Designing a minibinder for the enamine deaminase RidA

The target is the enamine deaminase RidA from Actinomycetota: MTVTLVHPERVNRVDVHHQVADTRGTRTVYLAGQVSWDTEGNLVGPGDVAAQAEQAYLNIAAALDAVGATAADLAKVTVYIVDLDEAKAEQFVVGRERAAATLGVQLQQPSTWIGVTALAAPGYLVEVDATAVLP

The starting binder is: GKSYYEERYESLLKYIEEFAKNGGELRDFLEYFENHTFSAMKVLLEDAIKATKDPELREKIKKLLEKVKSKAEEVAGKNGDSVTAKELLQ

Folding the sequences together gives this model.
Amino acid sequence: MTVTLVHPERVNRVDVHHQVADTRGTRTVYLAGQVSWDTEGNLVGPGDVAAQAEQAYLNIAAALDAVGATAADLAKVTVYIVDLDEAKAEQFVVGRERAAATLGVQLQQPSTWIGVTALAAPGYLVEVDATAVLP
Amino acid sequence: GKSYYEERYESLLKYIEEFAKNGGELRDFLEYFENHTFSAMKVLLEDAIKATKDPELREKIKKLLEKVKSKAEEVAGKNGDSVTAKELLQ
Repeated sequence: MTVTLVHPERVNRVDVHHQVADTRGTRTVYLAGQVSWDTEGNLVGPGDVAAQAEQAYLNIAAALDAVGATAADLAKVTVYIVDLDEAKAEQFVVGRERAAATLGVQLQQPSTWIGVTALAAPGYLVEVDATAVLP
Repeated sequence: GKSYYEERYESLLKYIEEFAKNGGELRDFLEYFENHTFSAMKVLLEDAIKATKDPELREKIKKLLEKVKSKAEEVAGKNGDSVTAKELLQ
């Protein structure tokens, strides 16, 4: 197994992600940060953090498909959320899990969630920066 | 695209409605969703509850959600979000 997800006994366990991804592979795949746009570049889910999180992860899966990978190969993500608060964090999880359900994979690899004032273009509320590892 | 994935999610919601309507066993539900985590099944079931207009069917879906939660708690305790349906089957 190229990516092994671990809940270390001596680190606080949370449900939203694993604390460690232990990887054994020869290919590292870097993705540009993904926001909630469709294939034509239109914003999906205006004002809706859950919808935007969902679309961002679906875009990650599509990008990985281009190199023969799936979201199961994700090792680490960093999540940027505009004006992050508790409600938006909950909505991010809802959107991520909707994507997980659609893709048939788990998306609880290690993650860092950071609140920001703005993303690069107006209307985007979520950006996900992802790295995958393949054999 | 988005329309492809949207249709896929909707088909999962329709499956849940028909499963609950027909009174299926928890084991069969978990076999169908074998690669899905508890957290993903939870969100699917919650969305199905919101989308279902028939109060009787909605209550059946709520009961299914409670069965899945109980099984996840039995197997993994409070930290079951990443446990797959396959793992719940043992």

Every structure and change in binding described here is computed, not measured.

1. The binder gets tyrosine in place of Lys2, a loop residue with no lasting target contact, and asparagine in place of Val43, which rests on the target's Glu97 from helix 3. Afterward it is predicted to hold on far more loosely than its parent, the best design so far. No reliable bound structure emerges. Losing a nonpolar contact may hurt, but either replacement could be responsible.

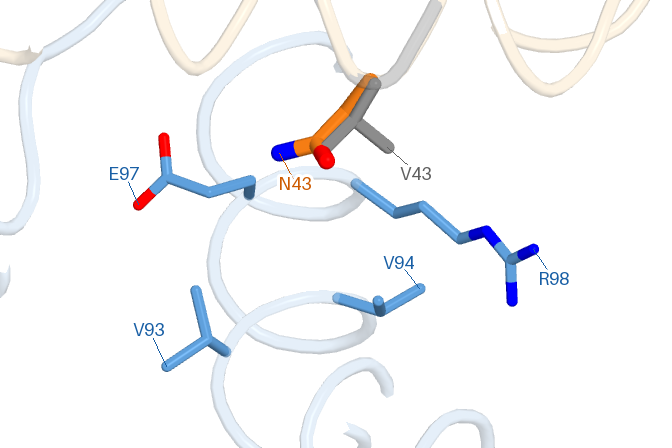
Asparagine in place of Val43, overlaid on the parent's pose, with the old side chain gray, the new one orange and target residues including Glu97 and Arg98 blue. Here and below, any dashes link polar atoms that lie close in one sampled model; the description keeps to bonds found in a majority of the models.

2. In a binder loop, tryptophan goes in place of Asn79, whose backbone hydrogen-bonds to the target's Arg13, and arginine in place of Asp81, which lies against the target's like-charged Asp15. The affinity prediction shows little departure from the parent, which stays. Trp79 covers target residues Arg13 to Asp15, and Arg81 forms a salt bridge with the target's Glu90. However, the binder's Ser39 loses its hydrogen bonds to the target's Glu97 and Gln108, perhaps cancelling the gains.

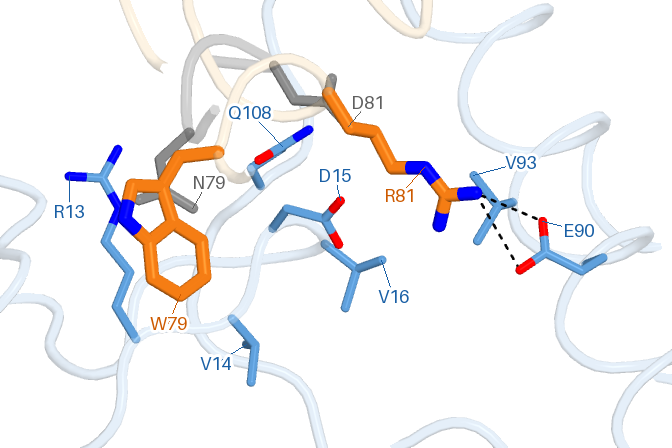
Tryptophan in place of Asn79 and arginine in place of Asp81, with the target's Arg13, Asp15 and Glu90.

3. This design has arginine in place of Lys2, off the interface, and methionine in place of Tyr5, which leans on the target's Leu58 and Thr102 from helix 1. The pair probably makes no real difference to modelled binding, and is not kept. Arg2 finds no steady partner and Met5 keeps both contacts, suggesting that they need no aromatic ring.

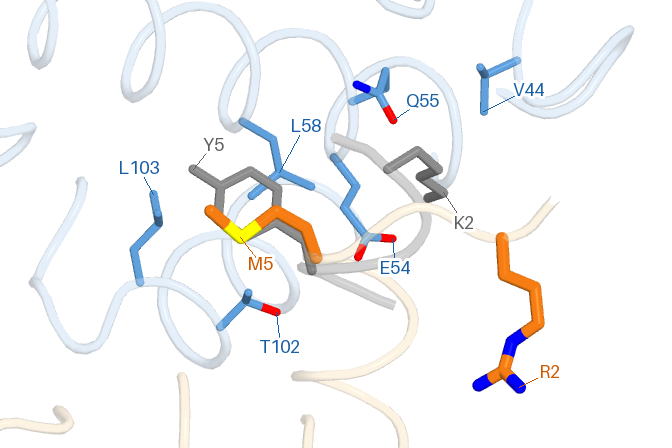
Arginine in place of Lys2 and methionine in place of Tyr5, with the target's Leu58 and Thr102.

4. Tyrosine goes in place of Leu44, which meets the target's Ala101 from helix 3, and glutamate in place of Lys78, a loop residue grazing the target's Asp15. Predicted affinity turns out far lower, and both are dropped. With no dependable pose, the cause is a guess: tyrosine may crowd the helix, or glutamate may repel the aspartate.

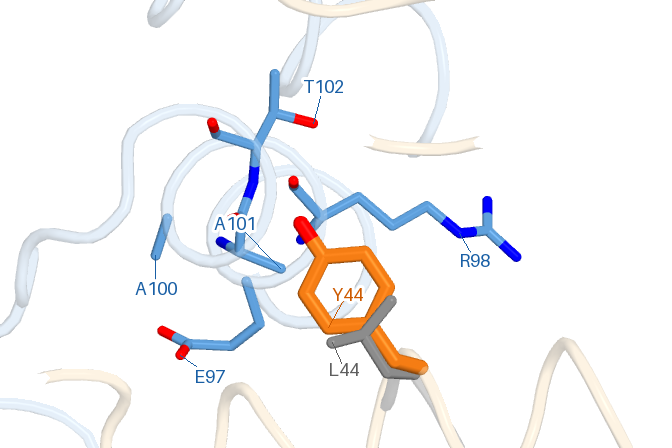
Tyrosine in place of Leu44, overlaid on the parent's pose near the target's Glu97 and Ala101.

5. The binder takes glutamate in place of the unengaged Lys2 and alanine in place of Asp47, helix 3's salt-bridge partner for the target's Arg98. Our model estimates that this diminishes binding, so the parent stands. Ala47 makes no steady contact, while Glu2 sits near the target's Asp38. A lost attraction and a new repulsion could both contribute.

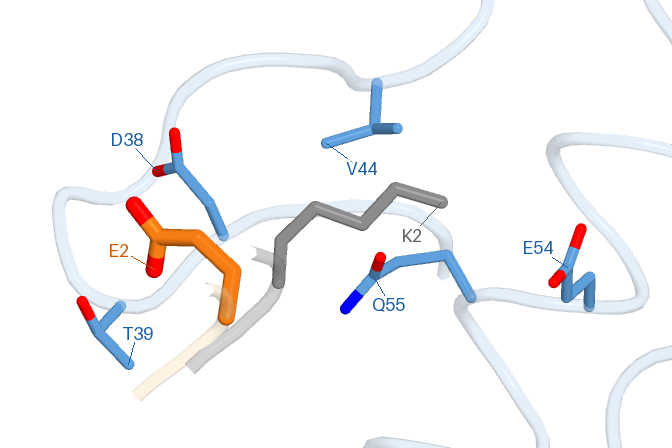
Glutamate in place of Lys2, with the target's Asp38, Thr39 and Glu54.

6. Here isoleucine goes in place of Tyr5, which touches the target's Leu58 and Thr102, and histidine in place of Asp81, beside the target's Asp15. The binder is expected to grip more loosely than the parent, and neither replacement is kept. Ile5 reaches only Leu58. The backbone of His81 bonds to the target's Gln108, but the binder's Ser39 loses its own bond there. Either loss might explain the decline.

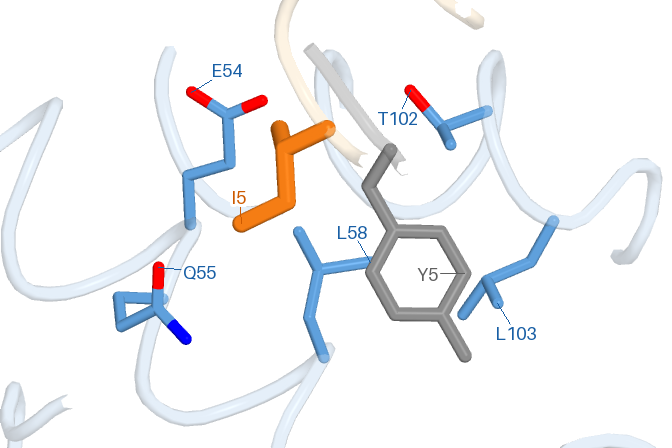
Isoleucine in place of Tyr5, with the target's Leu58 and Thr102.

7. Arginine goes in place of Tyr9, which lies on the target's Arg98 and Ala101 from helix 1, and glutamate in place of Asn79, against the target's Arg13. The affinity forecast is a steep decline, and the parent stays. Glu79 gains a salt bridge with Arg13, but Arg9 gives up the ring's packing and brings positive charge close to Arg98. That cost plausibly outweighs the new bridge.

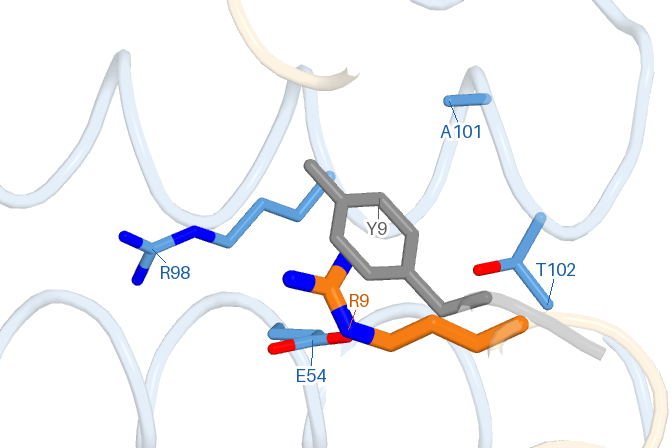
Arginine in place of Tyr9, with the target's Arg98 and Ala101.

8. The only replacement is arginine in place of Lys2, which has no regular partner on the target. It probably leaves computed binding about where it was, and is not adopted. Arg2 keeps the charge and stays just as detached, which suggests that the methionine in design 3 is also roughly neutral.

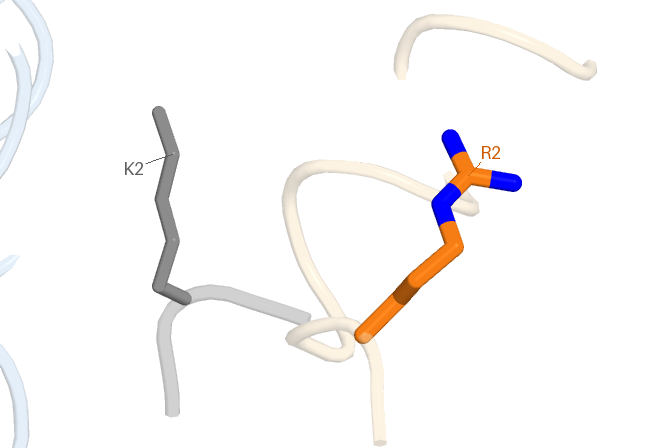
Arginine in place of Lys2, with the parent overlaid on the new pose and no target residue near enough to draw.

9. Helix 1 receives serine in place of Tyr5, which contacts the target's Leu58 and Thr102, and lysine in place of Arg8, which rests on that threonine and hydrogen-bonds to its backbone. Predicted affinity comes out higher, and this design becomes the parent. Ser5 touches only Leu58, and Lys8 stays on Thr102 without the hydrogen bond. These reduced contacts do not explain the gain.

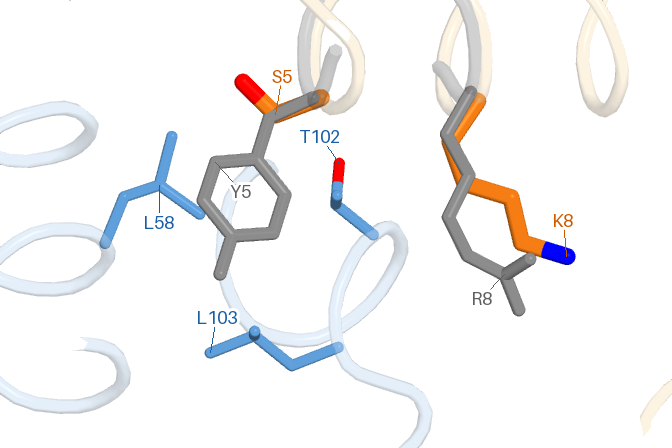
Serine in place of Tyr5 and lysine in place of Arg8, with the target's Leu58, Thr102 and Leu103.

10. Leucine goes in place of Asp47, which pairs with the target's Arg98, and serine in place of Asp81, next to the target's Asp15. The model estimates greatly diminished binding, and the pair is discarded. The binder cannot be placed with confidence. Leucine cannot form a salt bridge, so, as in design 5, losing Asp47 is a suspect.

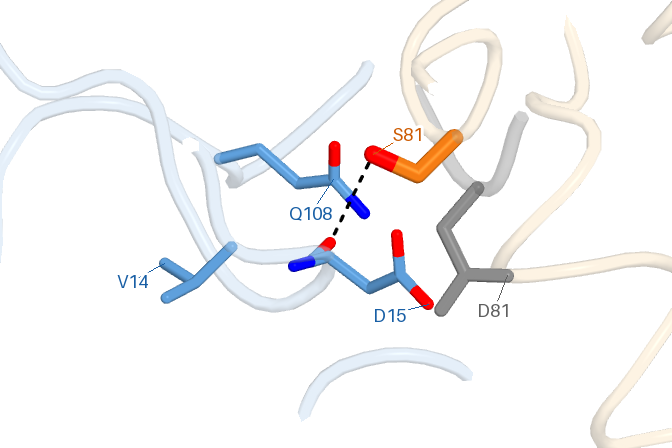
Serine in place of Asp81, with the target's Val14, Asp15 and Gln108.

11. This design has tyrosine in place of Asn79, against the target's Arg13, and glycine in place of Ala85, a helix 5 residue off the interface. It is predicted to hold the target more tightly than the parent, and both replacements carry forward. Tyr79 lies on Arg13 without the old backbone bond, and Gly85 makes no lasting contact. The binder's backbone gains a bond from Asp81 to the target's Asp15 and loses one from Ser82 to the target's Gln108. Either replacement may help the loop settle differently.

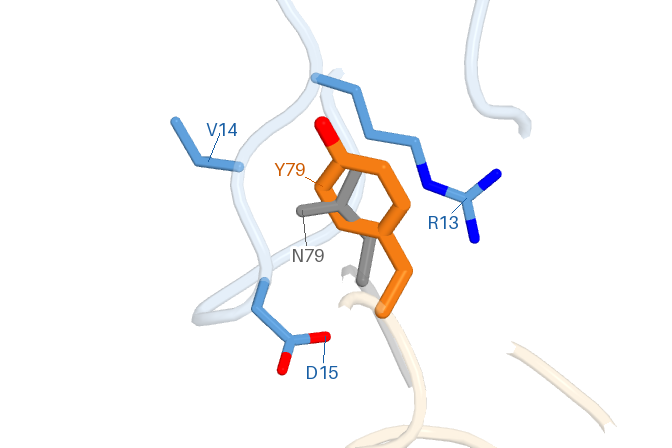
Tyrosine in place of Asn79, with the target's Arg13, Val14 and Asp15.

12. Glutamine goes in place of Lys8, which rests on the target's Thr102. By the prediction, this probably impairs binding, so lysine stays. Gln8 touches the same threonine, leaving the result unexplained by contacts. The positive charge shared by lysine and arginine may matter here.

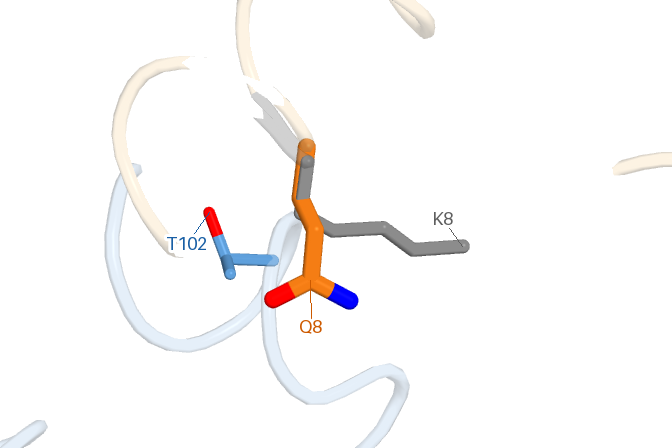
Glutamine in place of Lys8, with the target's Thr102.

13. Helix 3 gets histidine in place of Ser39, which hydrogen-bonds to the target's Glu97 and Gln108. Computed affinity turns out lower, and serine is retained. His39 still leans on Glu97 but makes neither bond. A small hydroxyl seems to fit between these polar partners in a way the larger ring cannot.

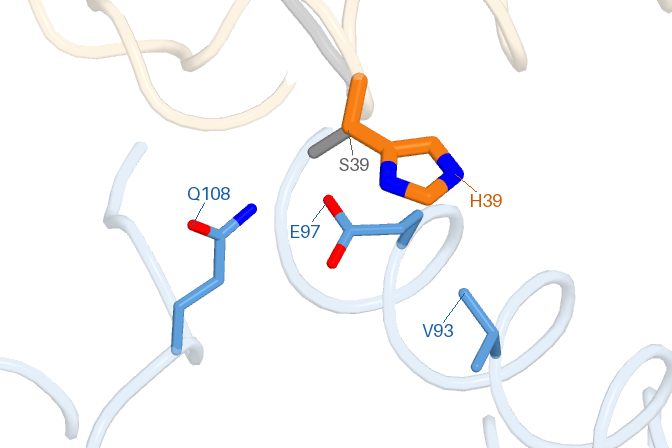
Histidine in place of Ser39, with the target's Val93, Glu97 and Gln108.

14. Serine goes in place of Asp81, which bonds through its backbone to the target's Asp15 while holding a like charge beside it. Our model estimates that this boosts binding, making it the new parent. Ser81 hydrogen-bonds to Asp15 through both side chain and backbone, and its backbone also reaches the target's Gln108. The binder's Gly80 adds a backbone bond to Asp15. Arginine and histidine also removed the negative charge, in paired designs that brought no gain, so serine's size and hydroxyl likely matter too. The result also points to Leu47 as the trouble in design 10.

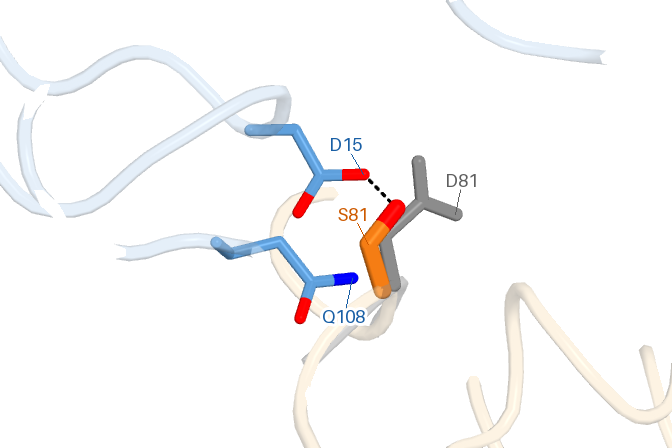
Serine in place of Asp81, with the target's Asp15 and Gln108.

15. Tryptophan goes in place of Tyr9, which covers the target's Arg98 and Ala101, and leucine in place of His36, a loop residue that touches the target's Ala101 and Gly104 and hydrogen-bonds to the alanine's backbone. The modelled hold is far looser, and the parent remains. Trp9 keeps tyrosine's partners, but Leu36 loses the bond and the glycine contact. Helix 3 gains a backbone bond to the target's Glu97 but sheds some packing on its Ala100 and Ala101. The missing histidine bond is a plausible cause, though tryptophan's bulk may contribute.

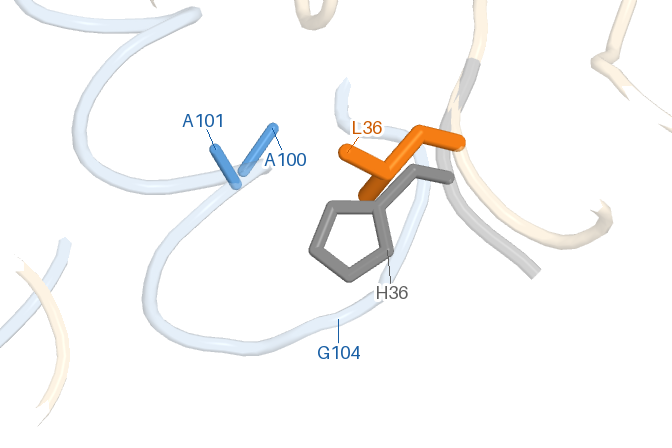
Leucine in place of His36, with the target's Ala100, Ala101 and Gly104.

16. The binder takes arginine in place of Lys8, on the target's Thr102, and phenylalanine in place of Tyr79, which now spans the target's Arg13, Val14 and Asp15. The affinity estimate shows no real departure from the parent, which is kept. Both new residues preserve those contacts, suggesting that the tyrosine's hydroxyl is dispensable and that either positive residue serves at position 8.

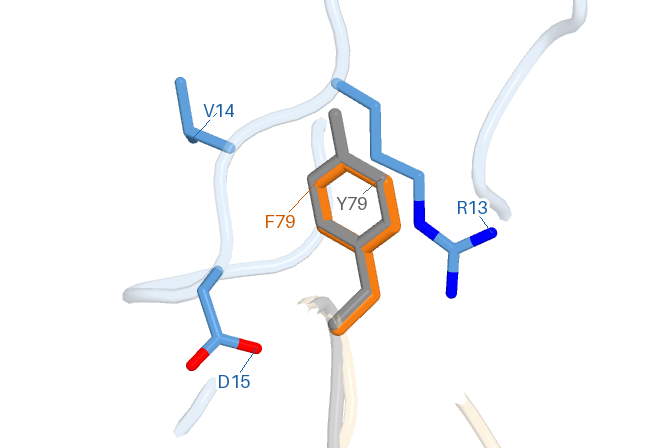
Phenylalanine in place of Tyr79, with the target's Arg13, Val14 and Asp15.

17. Tyrosine goes in place of Ser5, which touches the target's Leu58, and asparagine in place of Thr37, a loop residue resting on the target's Gln106. Together they probably impair modelled binding, and are set aside. Tyr5 reaches the target's Leu58, Thr102 and Leu103, while Asn37 only brushes its Glu97, Gln106 and Gln108. Looser packing at position 37 may be responsible, although design 9 also favors the version without Tyr5.

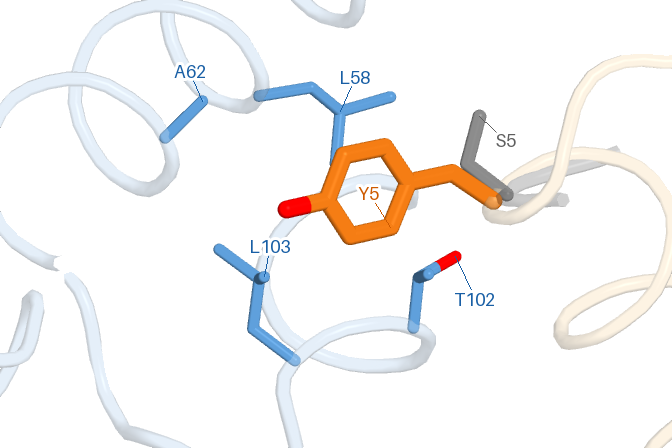
Tyrosine in place of Ser5, with the target's Leu58, Thr102 and Leu103.

18. Arginine goes in place of Tyr79, which lies along target residues Arg13 to Asp15, and glutamate in place of Ser81, which bonds to the target's Asp15 and Gln108. Predicted affinity ends up far lower, and the parent stands. Arg79 only grazes Arg13, Glu81 puts negative charge back beside Asp15, and the hydrogen bonds from binder positions 80 and 81 disappear. Matching each target charge with its like probably pushes the loop away.

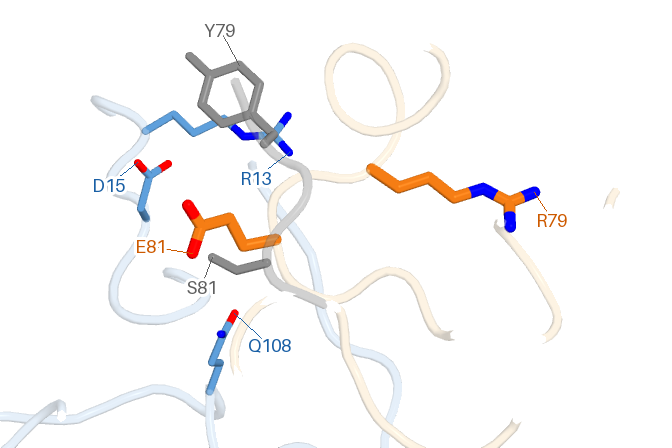
Arginine in place of Tyr79 and glutamate in place of Ser81, with the parent overlaid on the new pose near the target's Arg13, Asp15 and Gln108.

The best overall is design 14, which has a confidently modelled interface and is predicted to bind far better than the start. It carries serine in place of Tyr5, lysine in place of Arg8, tyrosine in place of Asn79, serine in place of Asp81 and glycine in place of Ala85.

Its sequence is: GKSYSEEKYESLLKYIEEFAKNGGELRDFLEYFENHTFSAMKVLLEDAIKATKDPELREKIKKLLEKVKSKAEEVAGKYGSSVTGKELLQ

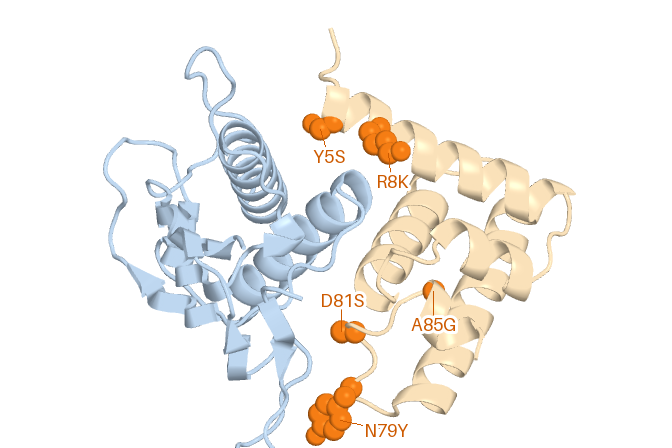
The whole final complex, with the target pale blue, the binder pale orange and the side chains that differ from the start as orange spheres.

Along the target's helix from Glu97 to Thr102, the predictions favor a binder with a small hydroxyl at position 39 and a positive side chain at 8. They also favor keeping the binder's Tyr9, Thr37, Val43 and Leu44 for packing, His36 for its bond to the target's backbone and Asp47 for its salt bridge, though these were changed only in pairs. Serine is enough at position 5, where extra contacts bring no evident benefit.

At the target's loop from Arg13 to Asp15, the predictions favor an aromatic ring at binder position 79 and, most clearly, a small, neutral hydrogen-bonding residue at 81. They disfavor designs that swap well-placed hydrogen bonds for bulk, or that introduce like charges beside the target's Arg13, Asp15 or Arg98.